# VHH against a DUF2378 family protein: mutation notes

The target is a DUF2378 family protein from Bacteria, possibly only one domain of it. The binder is a nanobody (VHH). Both chains are numbered sequentially from the first residue shown, so binder positions don't follow an antibody numbering scheme.

Target sequence: MVELRGKFIFLTCSLMGLYKTKQEEADQIIKEKTGKGFKELDPEGWYDLEIYRAVVEKYREASISKDRAYTTLGQKIYPTIHATVGLPKHLLENPLEFLKFEAEGYKENVRGDGIIPRKFLKTVEGEVIIQAINPDIIDKTVEGVFMGIMDLCQVKNYKIEKLEDSTYRITWSK

Starting binder sequence: DVQLVESGGGLVQPGGSLRLSCAASESNYSIKEMAWYRQGPGEQRELVAVIIGESFTAYADSVKGRFTISRDNAKNMVYLLMSNLRPEDTAVYYCNRLLGRPWGQGTQVTVSS

A model of the two together, with the target as the first chain:
Amino acid sequence: MVELRGKFIFLTCSLMGLYKTKQEEADQIIKEKTGKGFKELDPEGWYDLEIYRAVVEKYREASISKDRAYTTLGQKIYPTIHATVGLPKHLLENPLEFLKFEAEGYKENVRGDGIIPRKFLKTVEGEVIIQAINPDIIDKTVEGVFMGIMDLCQVKNYKIEKLEDSTYRITWSK
Amino acid sequence: DVQLVESGGGLVQPGGSLRLSCAASESNYSIKEMAWYRQGPGEQRELVAVIIGESFTAYADSVKGRFTISRDNAKNMVYLLMSNLRPEDTAVYYCNRLLGRPWGQGTQVTVSS
Repeated sequence: MVELRGKFIFLTCSLMGLYKTKQEEADQIIKEKTGKGFKELDPEGWYDLEIYRAVVEKYREASISKDRAYTTLGQKIYPTIHATVGLPKHLLENPLEFLKFEAEGYKENVRGDGIIPRKFLKTVEGEVIIQAINPDIIDKTVEGVFMGIMDLCQVKNYKIEKLEDSTYRITWSK
Repeated sequence: DVQLVESGGGLVQPGGSLRLSCAASESNYSIKEMAWYRQGPGEQRELVAVIIGESFTAYADSVKGRFTISRDNAKNMVYLLMSNLRPEDTAVYYCNRLLGRPWGQGTQVTVSS
């Protein structure tokens, strides 16, 4: 069994606020599985990944561009966190440090059999190669997560290339 | 409900040091993803330090090199060691999880000559 912290289920439901019918459908799934509405989830609690999968599918159904929905969801995660807490300027100015921050967050917020920590294969100025092996539904969002991180960083250009073996090359210029 | 209790604040002269402590009311409350925040008079609450996992830390520019966040897993405690304190560090200091609720009462730090 794979579990994730409730704050990501809550965040995903919150992002459907303009699509109230789909938000209500997702909320009903959460109530059925947990006995609580999404606003009452424990943000630090552990919840079955299958609940998150069902909620993400409601997000996709609500999205105008269903092909990009998973990427778009991933892309909103860290900008939403930053808007909420005000992440340290050091992270916002340093893509490598922000990617390390994501890697530690993944380790602390997803648990279960077969969970593998992020692995940095190359870390040089302007280039990171990171292996990100994820459960299926999280894997669909991870490229977006890296895009959202790079969007927050003060870089002019970035490129994210998916390589083999769940590996990503992330490049940027000043 | 879990409560977070901050302590260790006080009145200190510029250049002085303080260590703030953060205790969770329940021993099963994970402290692996924690942050210290502060709120000065008339200001919004700002994140000053974060600790994630075994060793990742990050700091606001205004405190980097002077403040150190740390964790004692055996005692289930999070600390903020503040050194070379300045008047602009005067604030109520809070600990919480990243995106965590609710907030404790905080601990007042006053830096004055």

Every structure and every verdict on this page is a prediction model's view of the interface; nothing here is measured in a lab.

In the starting design, the binder's greasy side chains gather over a mixed patch of the target. L47 sits against target V85 and P88, V50 against F101, and I52 against F101 and E104. F56 covers L91, K100, F101 and E104, while the small A58 rests on P88 and L91. From CDR3, L98 reaches V85 and F101, and L99 lies over K7, I81, T84 and V85.

Charged residues frame this patch. Binder E33 forms a salt bridge with target K7 and a hydrogen bond to N109. Binder R97 pairs with target E44, although target R5, also positive, is close by. K32 lies against E108. D61 touches K89 but has a like charge near it in E93.

## 1. L98->A/G100->L

Honestly, the L98->A/G100->L mutant looks like a large step backward in the prediction, and the starting design stays the running best. Before the change, L98 in CDR3 sits against target V85 and F101, and its neighbor G100 only grazes E44. The model no longer settles on a trustworthy placement for the mutant, so its new contacts are unknown. Alanine offers much less greasy surface than leucine, which may be part of the loss, but the bulkier residue at 100 arrives at the same time.

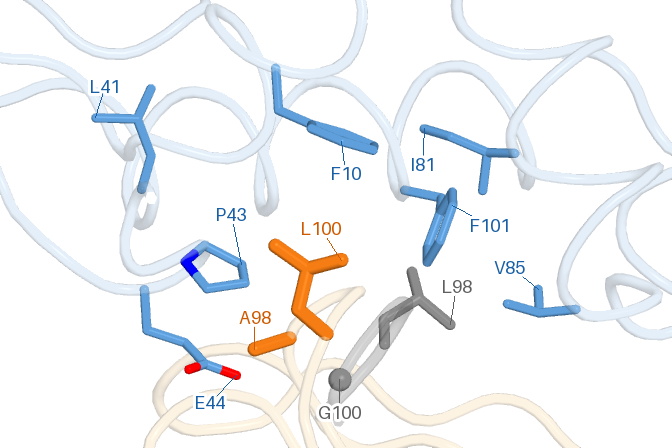
L98->A/G100->L laid onto the earlier design's pose, near target V85, F101 and E44; old side chains are gray, new ones orange and target residues blue. These views use one predicted model apiece and draw its polar contacts as dashes; the discussion ignores those that don't recur across predictions.

## 2. S30->N/I52->L

As a result of S30->N/I52->L, predicted affinity toward the target is lost, and the starting design is kept. S30, in CDR1, has only a slight contact with target R5. I52, in CDR2, is more engaged, lying against F101 and E104. Leucine is as greasy as isoleucine but shaped differently, so fit may matter here. With no reliable pose for the mutant, that remains a guess.

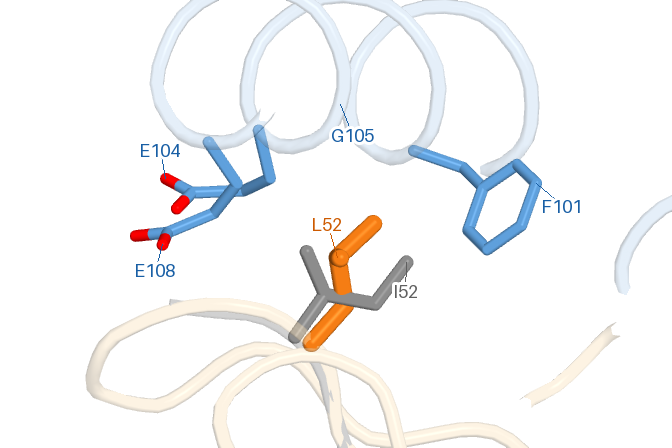
Close-up of I52->L with target F101, E104, G105 and E108.

## 3. I52->H/L98->V

According to the prediction, the I52->H/L98->V variant binds the target far worse than the running best, which is still the starting design. Both original side chains touch target F101; I52 also meets E104, and L98 also meets V85. Histidine is more polar than isoleucine, a likely poor match for the greasy part of this site. Valine is a milder change, but the pair is tested only together, and the predicted interface is too uncertain to read.

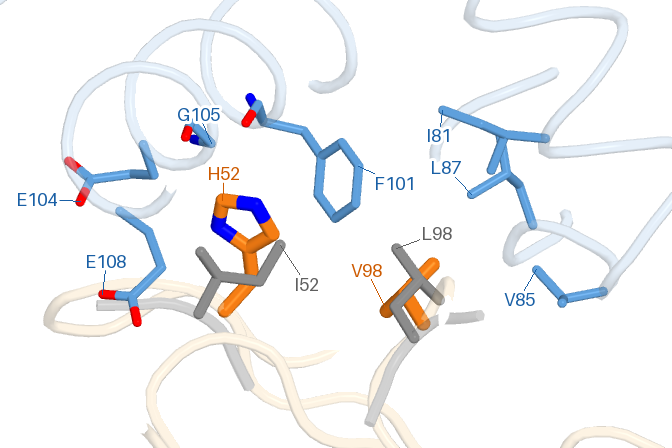
Close-up of I52->H/L98->V with target V85, F101 and E104 among the residues drawn.

## 4. E54->K/Y59->F

Binding-wise, the E54->K/Y59->F variant is predicted to be severely impaired, so the starting design carries on. Neither CDR2 residue does much beforehand: E54 comes near target E104, and Y59 lightly touches P88 and H90. On charge alone, a lysine near E104 might be expected to help, and Y59->F removes just a hydroxyl. The contacts don't explain the size of this loss.

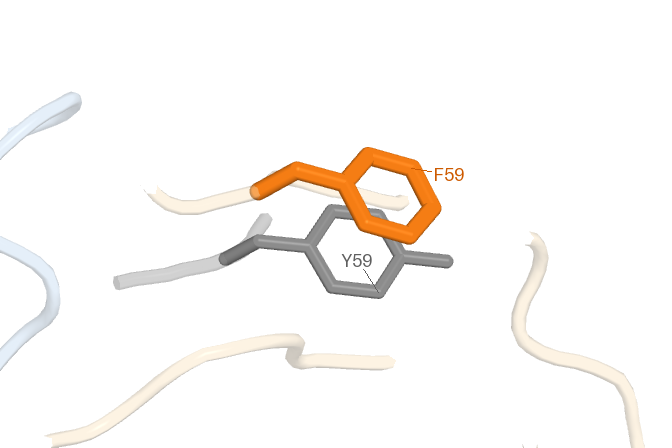
Close-up of Y59->F, with no target residue close enough to be drawn.

## 5. K32->R/L98->V

K32->R/L98->V: a far better binder, by prediction. Both mutations are carried forward in the new running best.

In CDR1, R32 still lies against target E108 and now forms a salt bridge with it, despite target K107, a like charge, being close. In CDR3, V98 gives up the contacts L98 had with V85 and F101, while its backbone hydrogen-bonds to K7. Binder Y37 also comes to rest on V85. The new salt bridge is a plausible contributor, but the two mutations arrive together and neither can claim the gain.

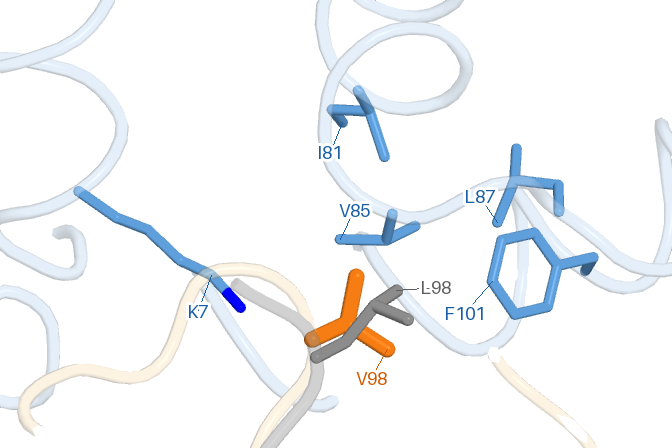
Close-up of L98->V with target K7, I81, V85, L87 and F101.

## 6. R97->K/V98->L

Honestly, the R97->K/V98->L mutant looks like a step backward in the prediction, and the running best keeps R97 and V98. R97 has a salt bridge with target E44; K97 still lies against E44 but no longer forms that bridge. L98 regains contact with F101, yet the backbone hydrogen bond to K7 disappears, as does Y37's contact with V85. Losing these polar links may outweigh the extra greasy contact.

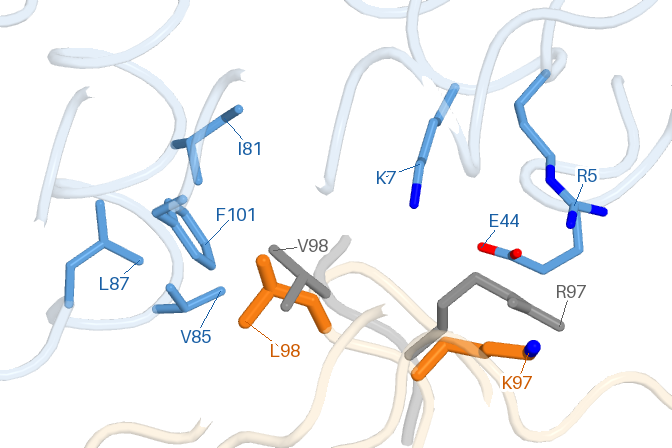
Close-up of R97->K/V98->L with target R5, K7, E44, V85 and F101 among the residues drawn.

## 7. F56->V/V98->L

As a result of F56->V/V98->L, predicted affinity toward the target is lost, and the running best is unchanged. In CDR2, V56 keeps the contacts with target K100, F101 and E104 but drops L91, as might be expected from a smaller side chain. L98 reaches L87 and F101 while losing the backbone hydrogen bond to K7. Nearby, V50 gains P88 and Y37 loses V85. The result belongs to the pair, since neither mutation is tested alone.

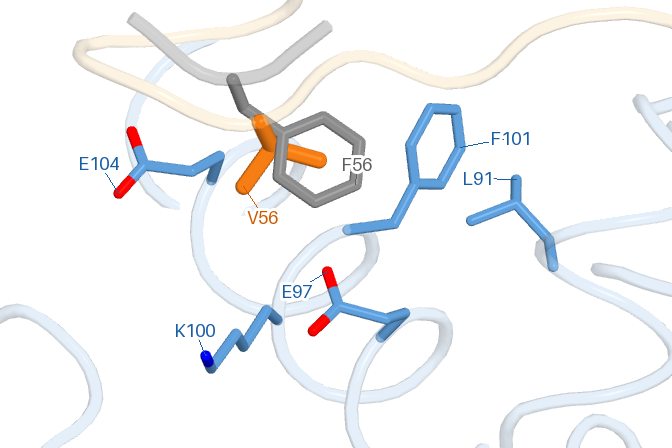
Close-up of F56->V with target L91, E97, K100, F101 and E104.

## 8. F56->V/R97->K/V98->L

According to the prediction, the F56->V/R97->K/V98->L variant binds the target better than the running best. It becomes the new one, carrying V56, K97 and L98 along with the earlier R32.

V56 now touches only K100 and F101, so position 56 itself makes fewer contacts than phenylalanine did. The charged residues rearrange instead. K97 still lies against target E44 near R5, but its salt bridge is now with E108. R32 moves off E108 to form a salt bridge with E104, also hydrogen-bonding to that residue's backbone, and lies against K107. L98 both touches F101 and keeps the backbone hydrogen bond to K7. On the debit side, E33 loses its hydrogen bond to N109 and Y37 loses V85.

The two preceding mutants make useful controls. Adding F56->V to the first, or R97->K to the second, gives this triple mutant, and each addition turns a predicted loss into a gain. Each therefore helps in the presence of the other, perhaps because the new charge pairing needs both.

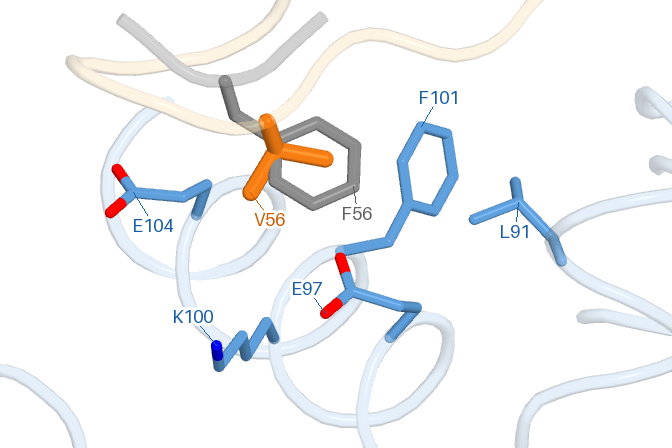
Close-up of F56->V with target L91, E97, K100, F101 and E104.

## 9. G53->K/A58->I

Binding-wise, the G53->K/A58->I variant is predicted to be badly impaired, and the running best stays put. G53 has only a marginal contact with target E104, whereas A58 sits directly against P88 and L91. Isoleucine is greasy enough for those neighbors but considerably larger than alanine, so crowding is a reasonable suspicion. The prediction offers no dependable pose to check it against, and G53->K may share the blame.

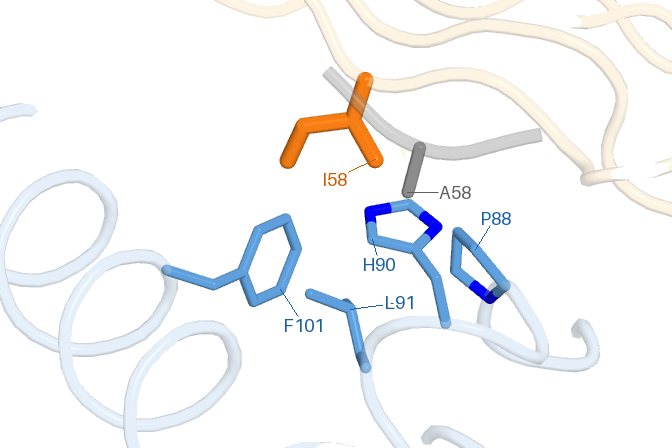
Close-up of A58->I with target P88, H90, L91 and F101.

## 10. L99->M/G100->F/R101->K

L99->M/G100->F/R101->K: a far worse binder, by prediction. None of the three mutations is kept.

They fall on consecutive CDR3 residues. L99 lies over target K7, I81 and T84; G100 skims P43 and E44; R101 forms a salt bridge with D42, touches E44 and hydrogen-bonds to it through its own backbone. Lysine preserves the positive charge at 101, so charge loss is no explanation there. The large phenylalanine replacing glycine may be harder to accommodate, but the trial can't separate the three.

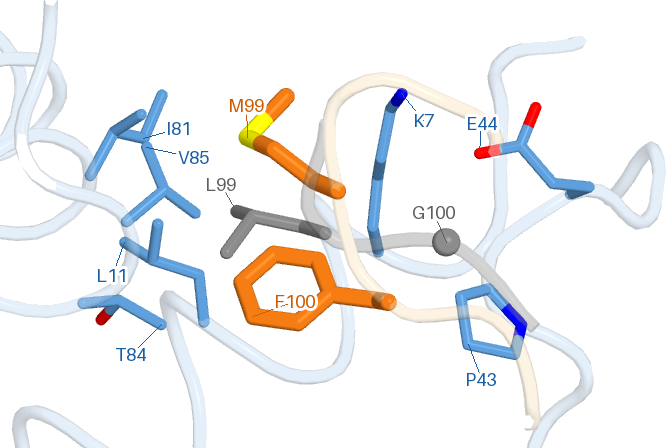
Close-up of L99->M/G100->F with target K7, P43, E44, I81 and T84 among the residues drawn.

## 11. Y29->I/L99->F/G100->R

Honestly, the Y29->I/L99->F/G100->R mutant looks like a large step backward in the prediction, and the running best holds. Y29, in CDR1, both touches target E44 and hydrogen-bonds to it. Isoleucine's side chain can't make that hydrogen bond, which may account for some of the loss. L99 and G100 change too, at the K7/I81/T84 and P43/E44 contacts respectively, and the mutant's own interface is left unresolved.

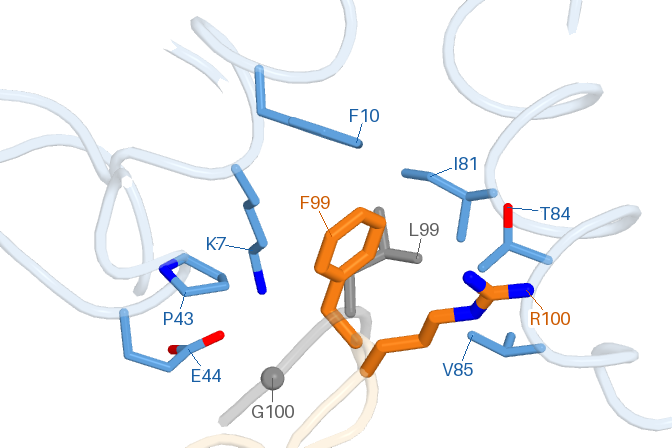
Close-up of L99->F/G100->R with target K7, P43, E44, I81 and T84 among the residues drawn.

## 12. Y29->H/G100->F

As a result of Y29->H/G100->F, much predicted affinity toward the target is lost, and the running best is retained. Histidine is still polar and aromatic, but it is a smaller, different group from the tyrosine that meets E44. G100 has only light contact with P43 and E44, where phenylalanine adds considerable bulk. That bulk could be disruptive, though the prediction doesn't show how the mutant sits.

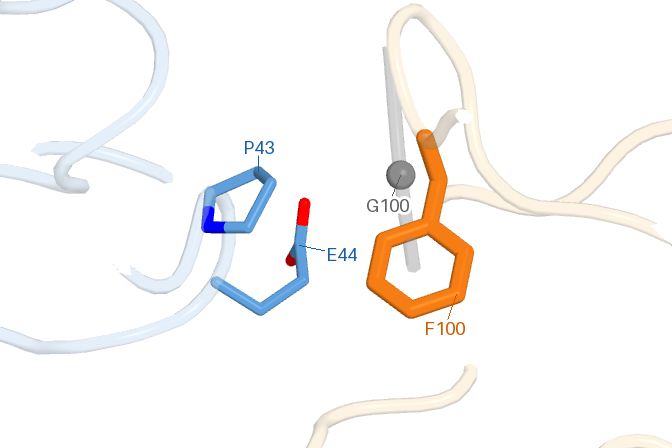
Close-up of G100->F with target P43 and E44.

## 13. E33->Y/L98->V

According to the prediction, the E33->Y/L98->V variant binds the target far worse than the running best, so E33 and L98 remain. E33 forms a salt bridge with target K7 and lies against E108. Tyrosine lacks the negative charge needed for that bridge, a likely cost. L98 touches F101 and hydrogen-bonds to K7 through its backbone; valine at this position also appears in an earlier predicted gain, so its effect seems to depend on its surroundings.

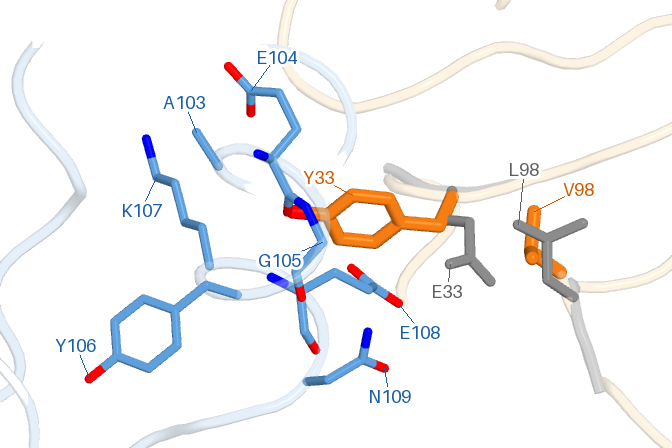
E33->Y/L98->V laid onto the earlier design's pose, with target E104, K107, E108 and N109 among the residues drawn.

## 14. K97->S/G100->Q

Binding-wise, the K97->S/G100->Q variant is predicted to be strongly impaired, and the running best keeps K97 and G100. K97 lies against target E44 and forms a salt bridge with E108. Serine is short and uncharged, so it can't replace that bridge, which probably hurts. Glutamine also adds a longer side chain where G100 lightly meets P43 and E44, and the two effects can't be told apart.

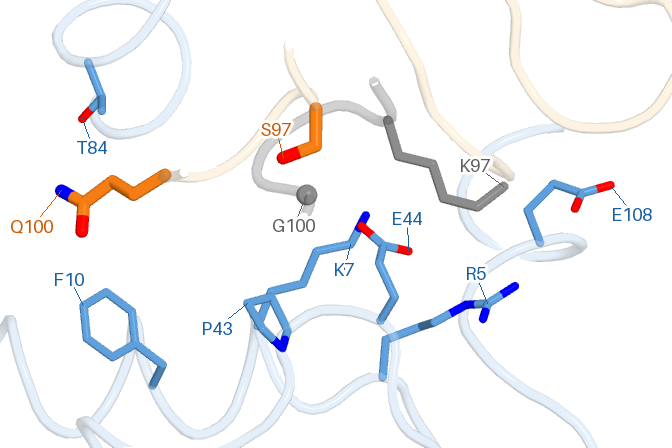
Close-up of K97->S/G100->Q with target R5, P43, E44 and E108 among the residues drawn.

## 15. I52->L/A58->F/K97->R

I52->L/A58->F/K97->R: a far worse binder, by prediction. The running best again stays as it is.

I52 lies against target F101 and E104, A58 against P88 and L91, and K97 pairs with E108. Arginine keeps the positive charge, so loss of charge can't be the reason at 97. Phenylalanine is much larger than alanine and may crowd the spot beside P88 and L91, but no single mutation is isolated.

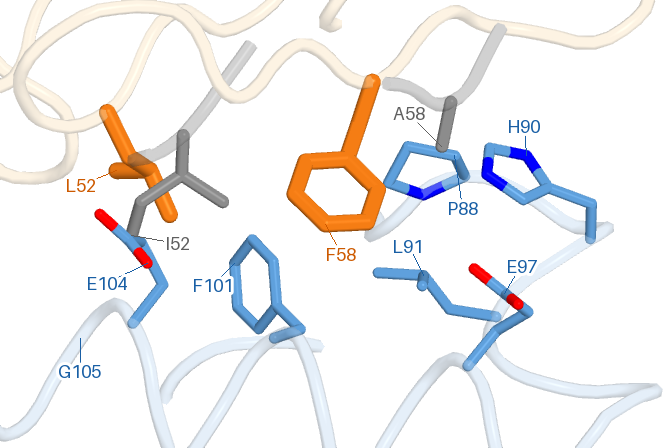
Close-up of A58->F/I52->L with target P88, L91, F101 and E104 among the residues drawn.

## The final design

The overall best is the mutant from trial 8, predicted to be far better than the starting design. It differs from the start by K32->R, F56->V and R97->K; position 98 is back to leucine.

Final binder sequence: DVQLVESGGGLVQPGGSLRLSCAASESNYSIREMAWYRQGPGEQRELVAVIIGESVTAYADSVKGRFTISRDNAKNMVYLLMSNLRPEDTAVYYCNKLLGRPWGQGTQVTVSS

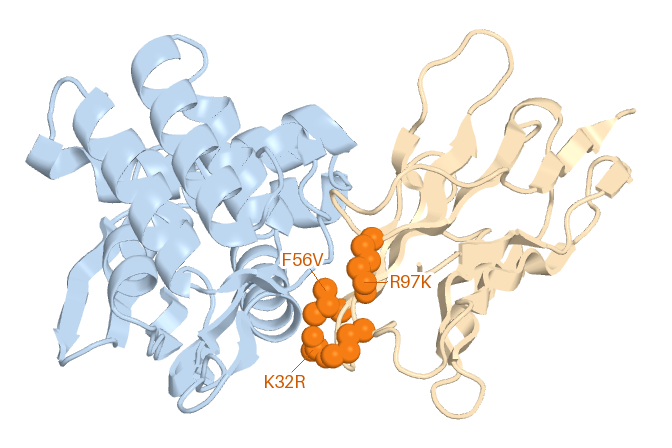
The whole final complex, with the target pale blue, the binder pale orange and the side chains that differ from the start shown as orange spheres.

## What this target wants from a binder

The predictions favor a compact greasy center with well-placed charges around it. L47, V50, I52, V56, A58 and L98 cover target V85, P88, K100, F101 and L91, while L99 lies over K7, I81 and T84. Leucine or histidine at 52 goes with predicted losses, as do isoleucine or phenylalanine at 58, so keeping I52 and the small A58 looks prudent. Valine at 56 is favored alongside K97, not as a general replacement. L98 is context-dependent: valine appears in both gains and losses.

For charge, the favored pattern is E33 facing K7, R32 facing E104, K97 facing E108 and R101 facing D42. Y29 adds a hydrogen bond to E44, and both replacements tried there accompany large predicted losses. Avoid removing the charge at 33 or 97.

G100 is best left as glycine: leucine, phenylalanine, arginine and glutamine all appear in mutants predicted to be far worse. Other mutations are always present, so this is a consistent warning, not proof. The broader lesson is to judge mutations in combination, since F56->V and R97->K pay off here only together.